A binder for this site on a Bacillus phage related protein faces a mixed surface: greasy and aromatic side chains lie on strands among charged groups and loops with exposed backbone. It must cover nonpolar surface without leaving polar groups stranded away from water.

Target sequence: MAKGVRVGLKNIHFAKILTEDENGVTYDTPVKIGNAIEASITPNTNSETLYADDGPSEVESSLGETEVEIGIDQLSTTAQALLLGHTILSDGVLEKKETDIAPYGALLFESATTGGKSKLYALYKGRFQPQEESFATKGDSPEFQTDSISGVFVRRDHDKVWQRSVFTGDEGVKAEVIENWFKKVYEPTTSTP

Starting binder, an 86-residue minibinder: SRPYDYVEKLSELYQGDQLIVQILLNQRYGDVEVESEEELLELLKKLLKELEEEAKESDDKEFIEGEIYVVERGIKAIEKRIKKNQ

Computed backbone of the complex, before any changes:
Amino acid sequence: MAKGVRVGLKNIHFAKILTEDENGVTYDTPVKIGNAIEASITPNTNSETLYADDGPSEVESSLGETEVEIGIDQLSTTAQALLLGHTILSDGVLEKKETDIAPYGALLFESATTGGKSKLYALYKGRFQPQEESFATKGDSPEFQTDSISGVFVRRDHDKVWQRSVFTGDEGVKAEVIENWFKKVYEPTTSTP
Amino acid sequence: SRPYDYVEKLSELYQGDQLIVQILLNQRYGDVEVESEEELLELLKKLLKELEEEAKESDDKEFIEGEIYVVERGIKAIEKRIKKNQ
């Protein structure tokens, strides 16, 4: 179980990376993965050592990772196949193979600000892991009904971008950016790392 | 500038910690503007005090203690950055 800091995240989407090379990245169309009941972001467990102890460490690789756990009311078959690399057969049957590999992709979401405004986020490259957390009673406190998945997000190889965001309350933000945030993965019109 | 503009400059934070701090600042101070790293530091100290007061009155102290933990790390990172630049 991850020790996460709970955050209010809404409108969670995932967009699979289709191609990635030295020229850039392309993404598939974002798919809403569900209505989040809760989300949490895990602080690095070694962060206190880094900030309090100035000694060198292997921390540099940890600086570039973000672990996210998302509790979802019901994870659809489509979302499971997308996030975990499973196949939906032509007759609609979900096939899970031991050799399935979760794809890399972008995670899109929004965080509400008071007053009806939101900050829209994109984490550009990460992948989820199989999870077995929503199951029958353990001991004295029966817990059931919530699926959760966790994933690790990193920077993109070609430009090192790991996140972009926009606040809907800023006067300079184009309405088109807000309207399209969840319809395609945002990329600036000029590719500037 | 918005507080999150300065948080993006904190390469000393882990990306997950940076994201948490950005979200917390946006939730509480999304319309606030700061003009320096020192002003961001003061805003984070204000946030810490608010969280500590909420923890005293909350039935869900464990949740708020997680936020406090990350904000304290953000404060330490900014203090270290300011000293390095002085």
């Amino acid at each position: 179980m991850a020790k996460g800091v709970r955050v209010g995240l809404k409108n969670i989407h995932f967009a699979k990376i289709l191609t990635e090379d030295e020229n850039g990245v392309t993404y598939d169309t974002p798919v809403k993965i569900g209505n989040a009941i809760e989300a949490s972001i895990t602080p690095n467990t070694n962060s206190e050592t880094l900030y309090a102890d100035d000694g060198p460490s292997e921390v540099e690789s940890s600086l570039g990772e973000t672990e996210v756990e998302i509790g979802i009311d019901q994870l659809s078959t489509t979302a499971q196949a997308l996030l975990l690399g499973h196949t939906i057969l032509s007759d609609g049957v979900l096939e899970k193979k031991e050799t399935d590999i979760a794809p890399y992709g972008a995670l899109l979401f929004e965080s509400a600000t008071t007053g009806g405004k939101s900050k829209l986020y994109a984490l550009y490259k990460g992948r989820f892991q199989p999870q077995e957390e929503s199951f029958a009673t353990k001991g004295d406190s029966p817990e059931f009904q919530t699926d959760s998945i966790s994933g690790v997000f990193v920077r993109r190889d070609h430009d090192k971008v790991w996140q972009r965001s926009v606040f809907t309350g800023d006067e300079g933000v184009k309405a088109e950016v807000i309207e399209n945030w969840f319809k395609k993965v945002y990329e600036p019109t000029t590719s500037t790392p | 500038s918005r507080p999150y503009d300065y948080v993006e400059k904190l390469s000393e934070l882990y990306q997950g910690d940076q994201l948490i701090v950005q979200i917390l600042l946006n939730q509480r101070y999304g319309d606030v503007e700061v003009e320096s790293e020192e002003e961001l530091l003061e805003l984070l100290k204000k946030l810490l005090k608010e969280l500590e007061e909420e923890a005293k009155e909350s039935d869900d102290k464990e949740f708020i203690e997680g936020e406090i933990y990350v904000v304290e790390r953000g404060i330490k990172a900014i203090e270290k950055r300011i000293k390095k630049n002085q």

The structures and binding effects described here, however plausible, are computed rather than measured. Each round makes swaps in the parent sequence, the best design so far, and is judged against it.

Problem: Binder Q15, in helix 2, shares a backbone hydrogen bond with target L63 and lies against L63, G64 and W162. Does Q15R weaken predicted binding?

Solution: No, modelled binding looks unaffected, and Q15 stays. The arginine bonds to the backbone of target G64 and rests against W162 and R155. Repulsion from R155 may cancel any gain.

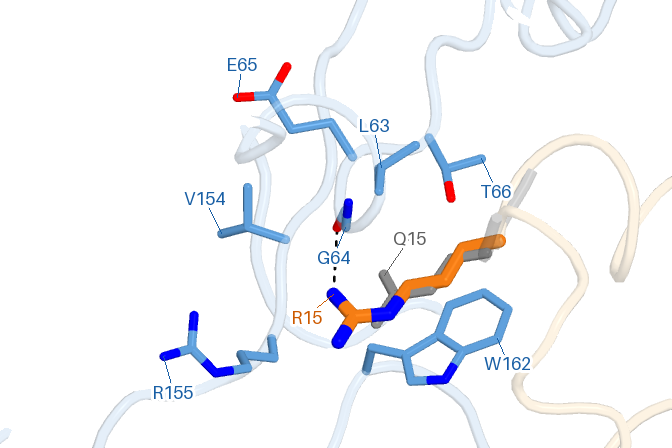
Q15R near target L63, G64, R155 and W162, with the old side chain gray, the new one orange and target residues blue. The close-ups each come from a single predicted structure, whose polar contacts are dashed; the discussion ignores those that don't recur across predictions.

Problem: Binder Y14, in a loop, contacts target N44, S47, L50, S62 and L63. How does Y14S change predicted affinity?

Solution: It probably raises it greatly, and Y14S joins the parent sequence. Serine keeps only N44 and L63, while binder Q22 gains a hydrogen bond and packing with target Y121. The ring may have crowded this edge, keeping helix 2 from settling.

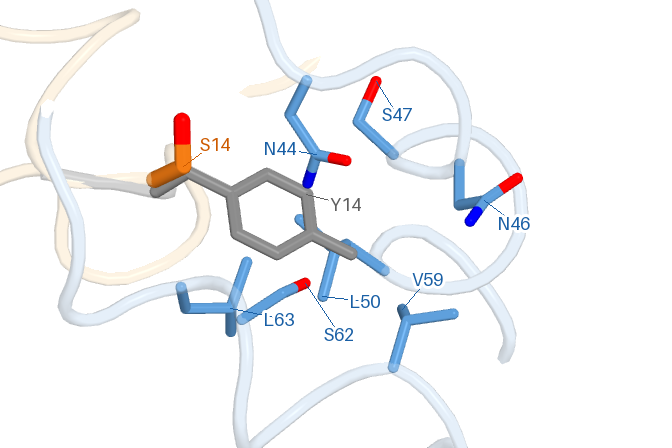
Y14S among target N44, S47, L50, S62 and L63.

Problem: Binder L19, in helix 2, nestles against target I41, Y121 and L123. Say what L19K does to predicted affinity.

Solution: It lowers it sharply in the model and is discarded. No reliable bound arrangement emerges, probably because a charge is costly to bury in this greasy patch.

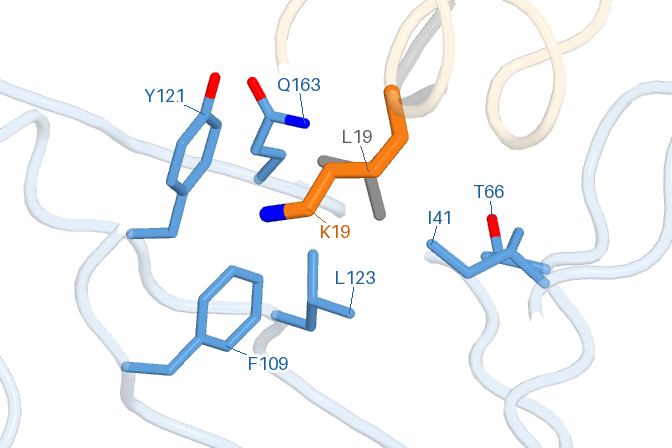
L19K laid onto the earlier design's pose, near target I41, Y121 and L123.

Problem: Binder L13, in a loop, only grazes target Y51. Does L13W make a better or a worse predicted binder?

Solution: A worse one by the computation, so L13 stays. Tryptophan still just grazes Y51, while binder S14 loses target N44, and binder G16 and Q22 lose hydrogen bonds to target T66 and Y121. The bulk seems to disturb its neighbours for no return.

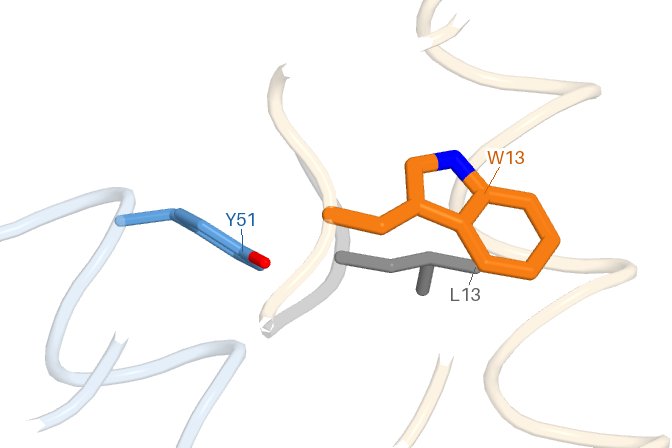
L13W beside target Y51.

Problem: In binder helix 4, F63 lies against target R6 and G66 brushes target V5. Characterise the predicted outcome of F63N/G66N.

Solution: Predicted binding improves, and both swaps are carried forward. N63 stays against target R6 and hydrogen-bonds to its backbone, while N66 bonds to the backbone of target G4. Amides plausibly suit this exposed main chain, though the round cannot divide the credit.

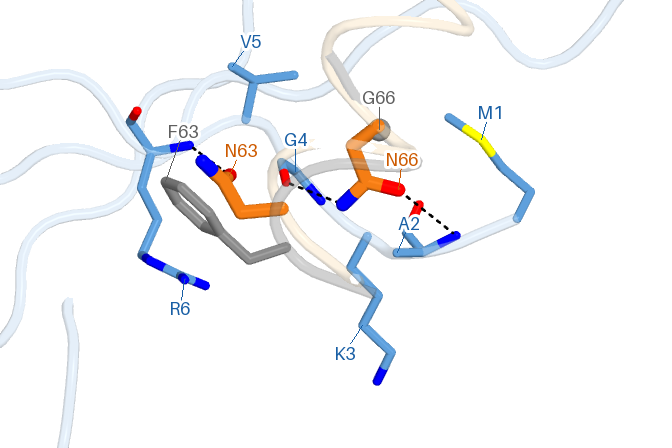
F63N/G66N alongside target G4, V5 and R6.

Problem: Binder E8, in helix 1, hydrogen-bonds to target S165. Is the E8I variant predicted to bind worse than the parent sequence?

Solution: No, they are comparable in the model, and E8 stays. Isoleucine finds no lasting partner, but binder I23 and N26 gain contact with target Y121 and K119, respectively. The lost bond may be minor, or offset by these gains.

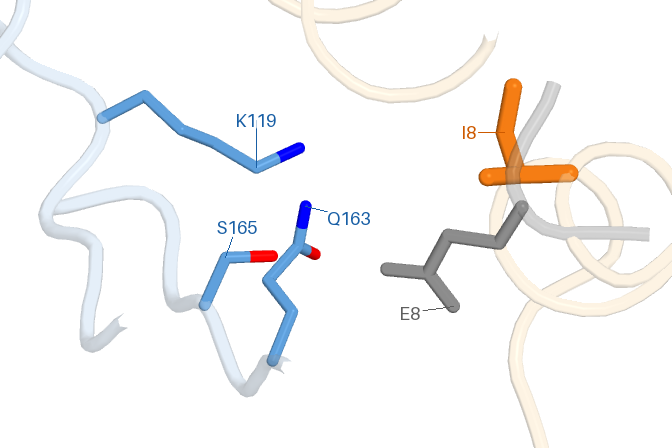
E8I near target K119, Q163 and S165.

Problem: Binder N66 hydrogen-bonds to the backbone of target G4. Does N66A weaken predicted binding?

Solution: No, computed binding looks unaffected, and the parent sequence stands. Alanine only skims target G4 and V5, and binder E62 picks up target K3. The bond to G4 appears dispensable.

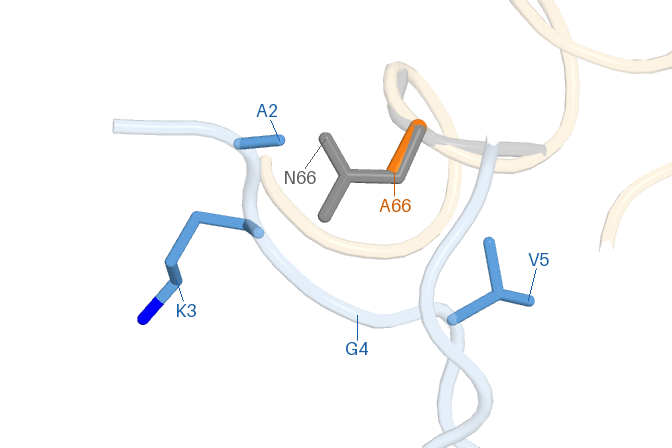
N66A beside target K3, G4 and V5.

Problem: How does N66G, which replaces that same G4-bonded asparagine with the original glycine, change predicted affinity?

Solution: It probably leaves it unchanged, and N66 is kept. Glycine hardly reaches target V5, binder E67 loses V5, and binder D5 gains a salt bridge to target K119. Since undoing G66N costs little, F63N likely supplied the pair's benefit.

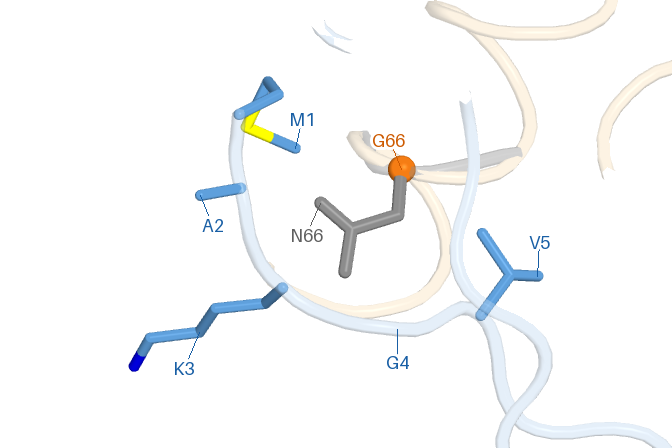
N66G beside target G4 and V5.

Problem: Binder R2, in the opening loop, touches target F167 and forms a salt bridge with D170; binder L19 sits against target I41, Y121 and L123. Say what R2F/L19W does to predicted affinity.

Solution: It lowers it greatly in the model, and neither swap is kept. F2 retains F167 but loses the salt bridge. W19 additionally reaches target T66, V68, F109 and W162, while binder N26 shifts, losing its bonds to target S111. An oversized ring may displace helix 2, but either swap could be responsible.

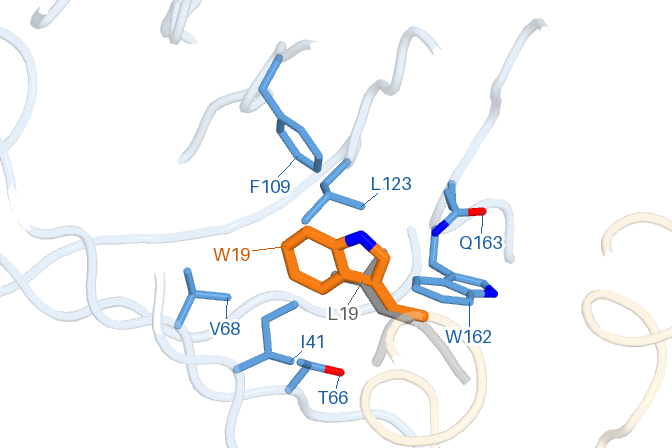
L19W among target I41, T66, V68, F109, L123 and W162.

Problem: Binder Y4, in helix 1, leans on target K119 and F167. Would you expect Y4F to give a better or a worse binder?

Solution: Neither; predicted binding stays comparable, and Y4 remains. Phenylalanine keeps both contacts, suggesting that the hydroxyl adds little. Binder D5 gains a salt bridge to target K119, while binder E8 and Q22 lose bonds to target S165 and Q163.

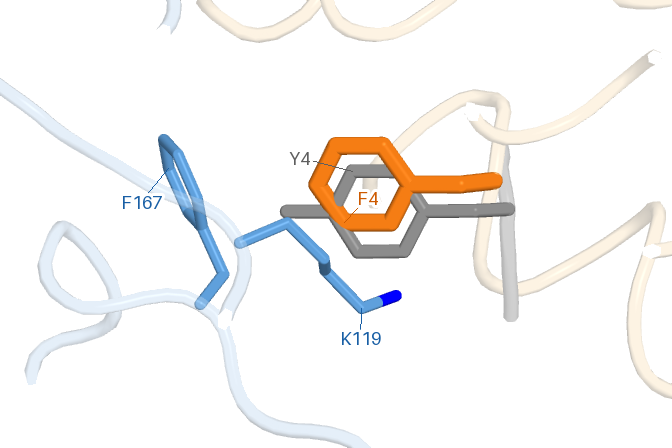
Y4F against target K119 and F167.

Problem: Binder N26, in helix 2, hydrogen-bonds to the side chains of target S111 and T113 and the backbone of S111 and A112. Characterise the predicted outcome of N26D.

Solution: Modelled binding improves, and N26D enters the parent sequence. Aspartate forms a salt bridge with target K119, bonds to S111 and Y121, and packs against these and T113. Binder I23 also gains target Y121. A negative charge beside a lysine and hydroxyl donors probably outweighs the lost backbone bonds.

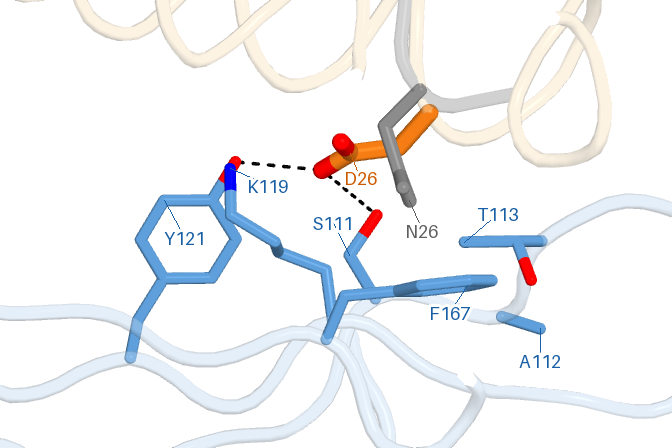
N26D among target S111, T113, K119 and Y121.

Problem: Binder I20, in helix 2, fits against target V5, I41 and P43. Is the I20L variant predicted to bind worse than the parent sequence?

Solution: Yes, it is computed to be worse, so I20 stays. Leucine touches the same residues, but binder D17 loses its bond to the backbone of target N44, and binder D26 packs less against target Y121. The different branching may nudge the helix.

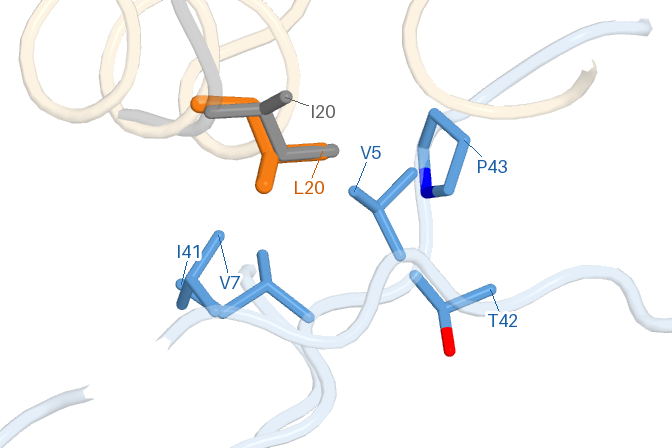
I20L against target V5, I41 and P43.

Problem: Binder Q22, in helix 2, rests on target Y121 and hydrogen-bonds to Q163; binder K80, in helix 4, brushes target Y51. Does Q22Y/K80H weaken predicted binding?

Solution: Yes, in the model it does, and both swaps are dropped. Y22 keeps Y121 but loses the Q163 bond, and H80 settles against Y51. That bond also vanished with Y4F at no clear cost, so its loss is an incomplete explanation, and neither swap can be singled out.

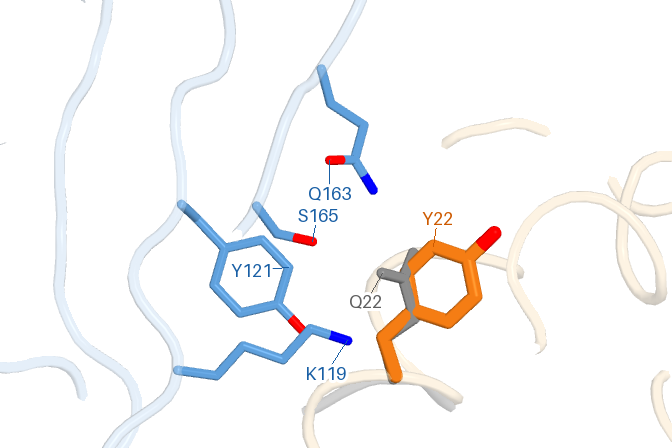
Q22Y near target Y121 and Q163.

Problem: Binder R73, in helix 4, lightly touches target N44, S47 and E48. How does R73V change predicted affinity?

Solution: It probably lowers it, so R73 stays. Valine meets target T45, as do binder D17 and Y69, but D17 loses target P43 and binder D26 loses packing on target Y121. A long, positive side chain may better suit this polar loop and its acidic E48.

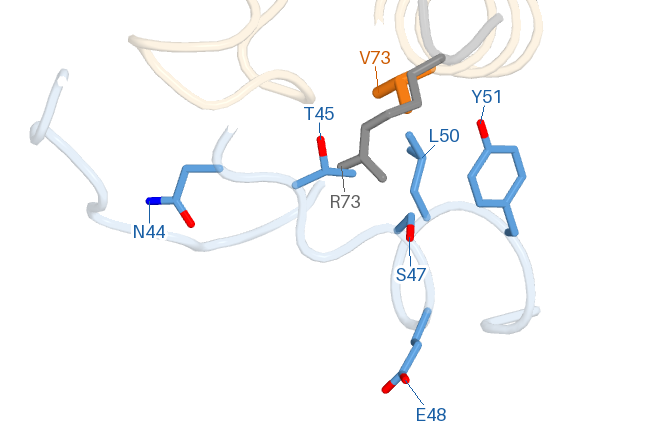
R73V near target N44, T45, S47 and E48.

Problem: In binder helix 2, D17 contacts target P43 and N44 and bonds to the N44 backbone, while L19 covers target I41, Y121 and L123. Say what D17G/L19N does to predicted affinity.

Solution: It lowers it steeply in the model, and neither swap survives. No trustworthy complex is predicted. A polar residue at 19 probably suits the greasy patch poorly, as with lysine, though glycine also removes the aspartate side chain and may loosen the helix.

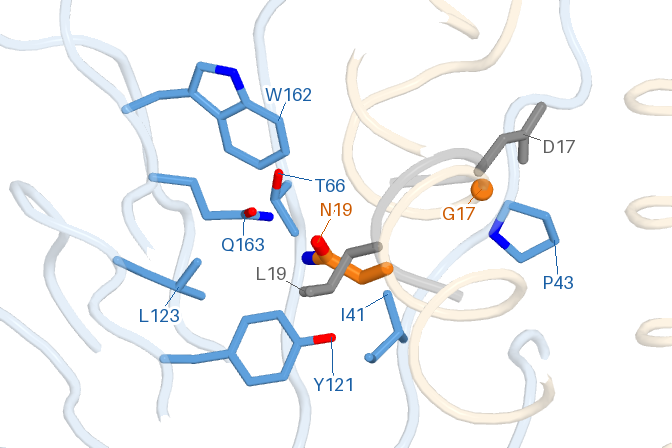
D17G/L19N laid onto the earlier design's pose, near target I41, P43, Y121 and L123.

Problem: Binder D60, in a loop, forms a salt bridge with target R6; binder A77, in helix 4, has no lasting target contact. Does D60L/A77L make a better or a worse predicted binder?

Solution: A worse one by the computation, and the parent sequence stands. L60 scarcely reaches R6, and L77 finds no steady partner. The lost charge pair is the likeliest cause, although the swaps are not tested apart.

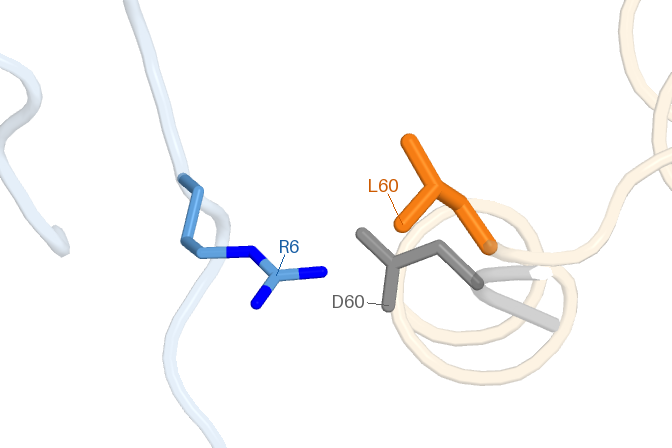
D60L beside target R6.

The best design overall carries Y14S/N26D/F63N/G66N and is predicted to bind far better than the starting binder.

Final sequence: SRPYDYVEKLSELSQGDQLIVQILLDQRYGDVEVESEEELLELLKKLLKELEEEAKESDDKENIENEIYVVERGIKAIEKRIKKNQ

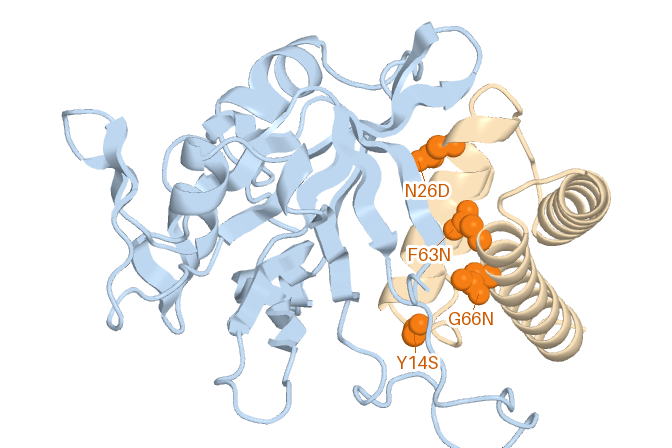
The final complex, with the target pale blue, the binder pale orange and side chains that differ from the start as orange spheres.

The predictions favor a binder anchored by helix 2, with leucine at 19 against target I41, Y121 and L123, and isoleucine at 20 against target V5, I41 and P43. Around that core they favor a small serine at binder 14, aspartate at 26 facing target K119, and asparagine at 63 for the backbone of target R6. They also support keeping binder R73 and, less certainly because these were changed only in pairs, R2, D17, Q22 and D60. Binder positions 4, 8, 15 and 66 tolerate the swaps tried.

The predictions argue against a charge at binder 19, and probably against a polar or much larger residue there too. Bulky rings at 13 and 14 are best avoided, as is trading a salt bridge for a greasy side chain. On this target, touching more residues does not by itself mean better predicted binding.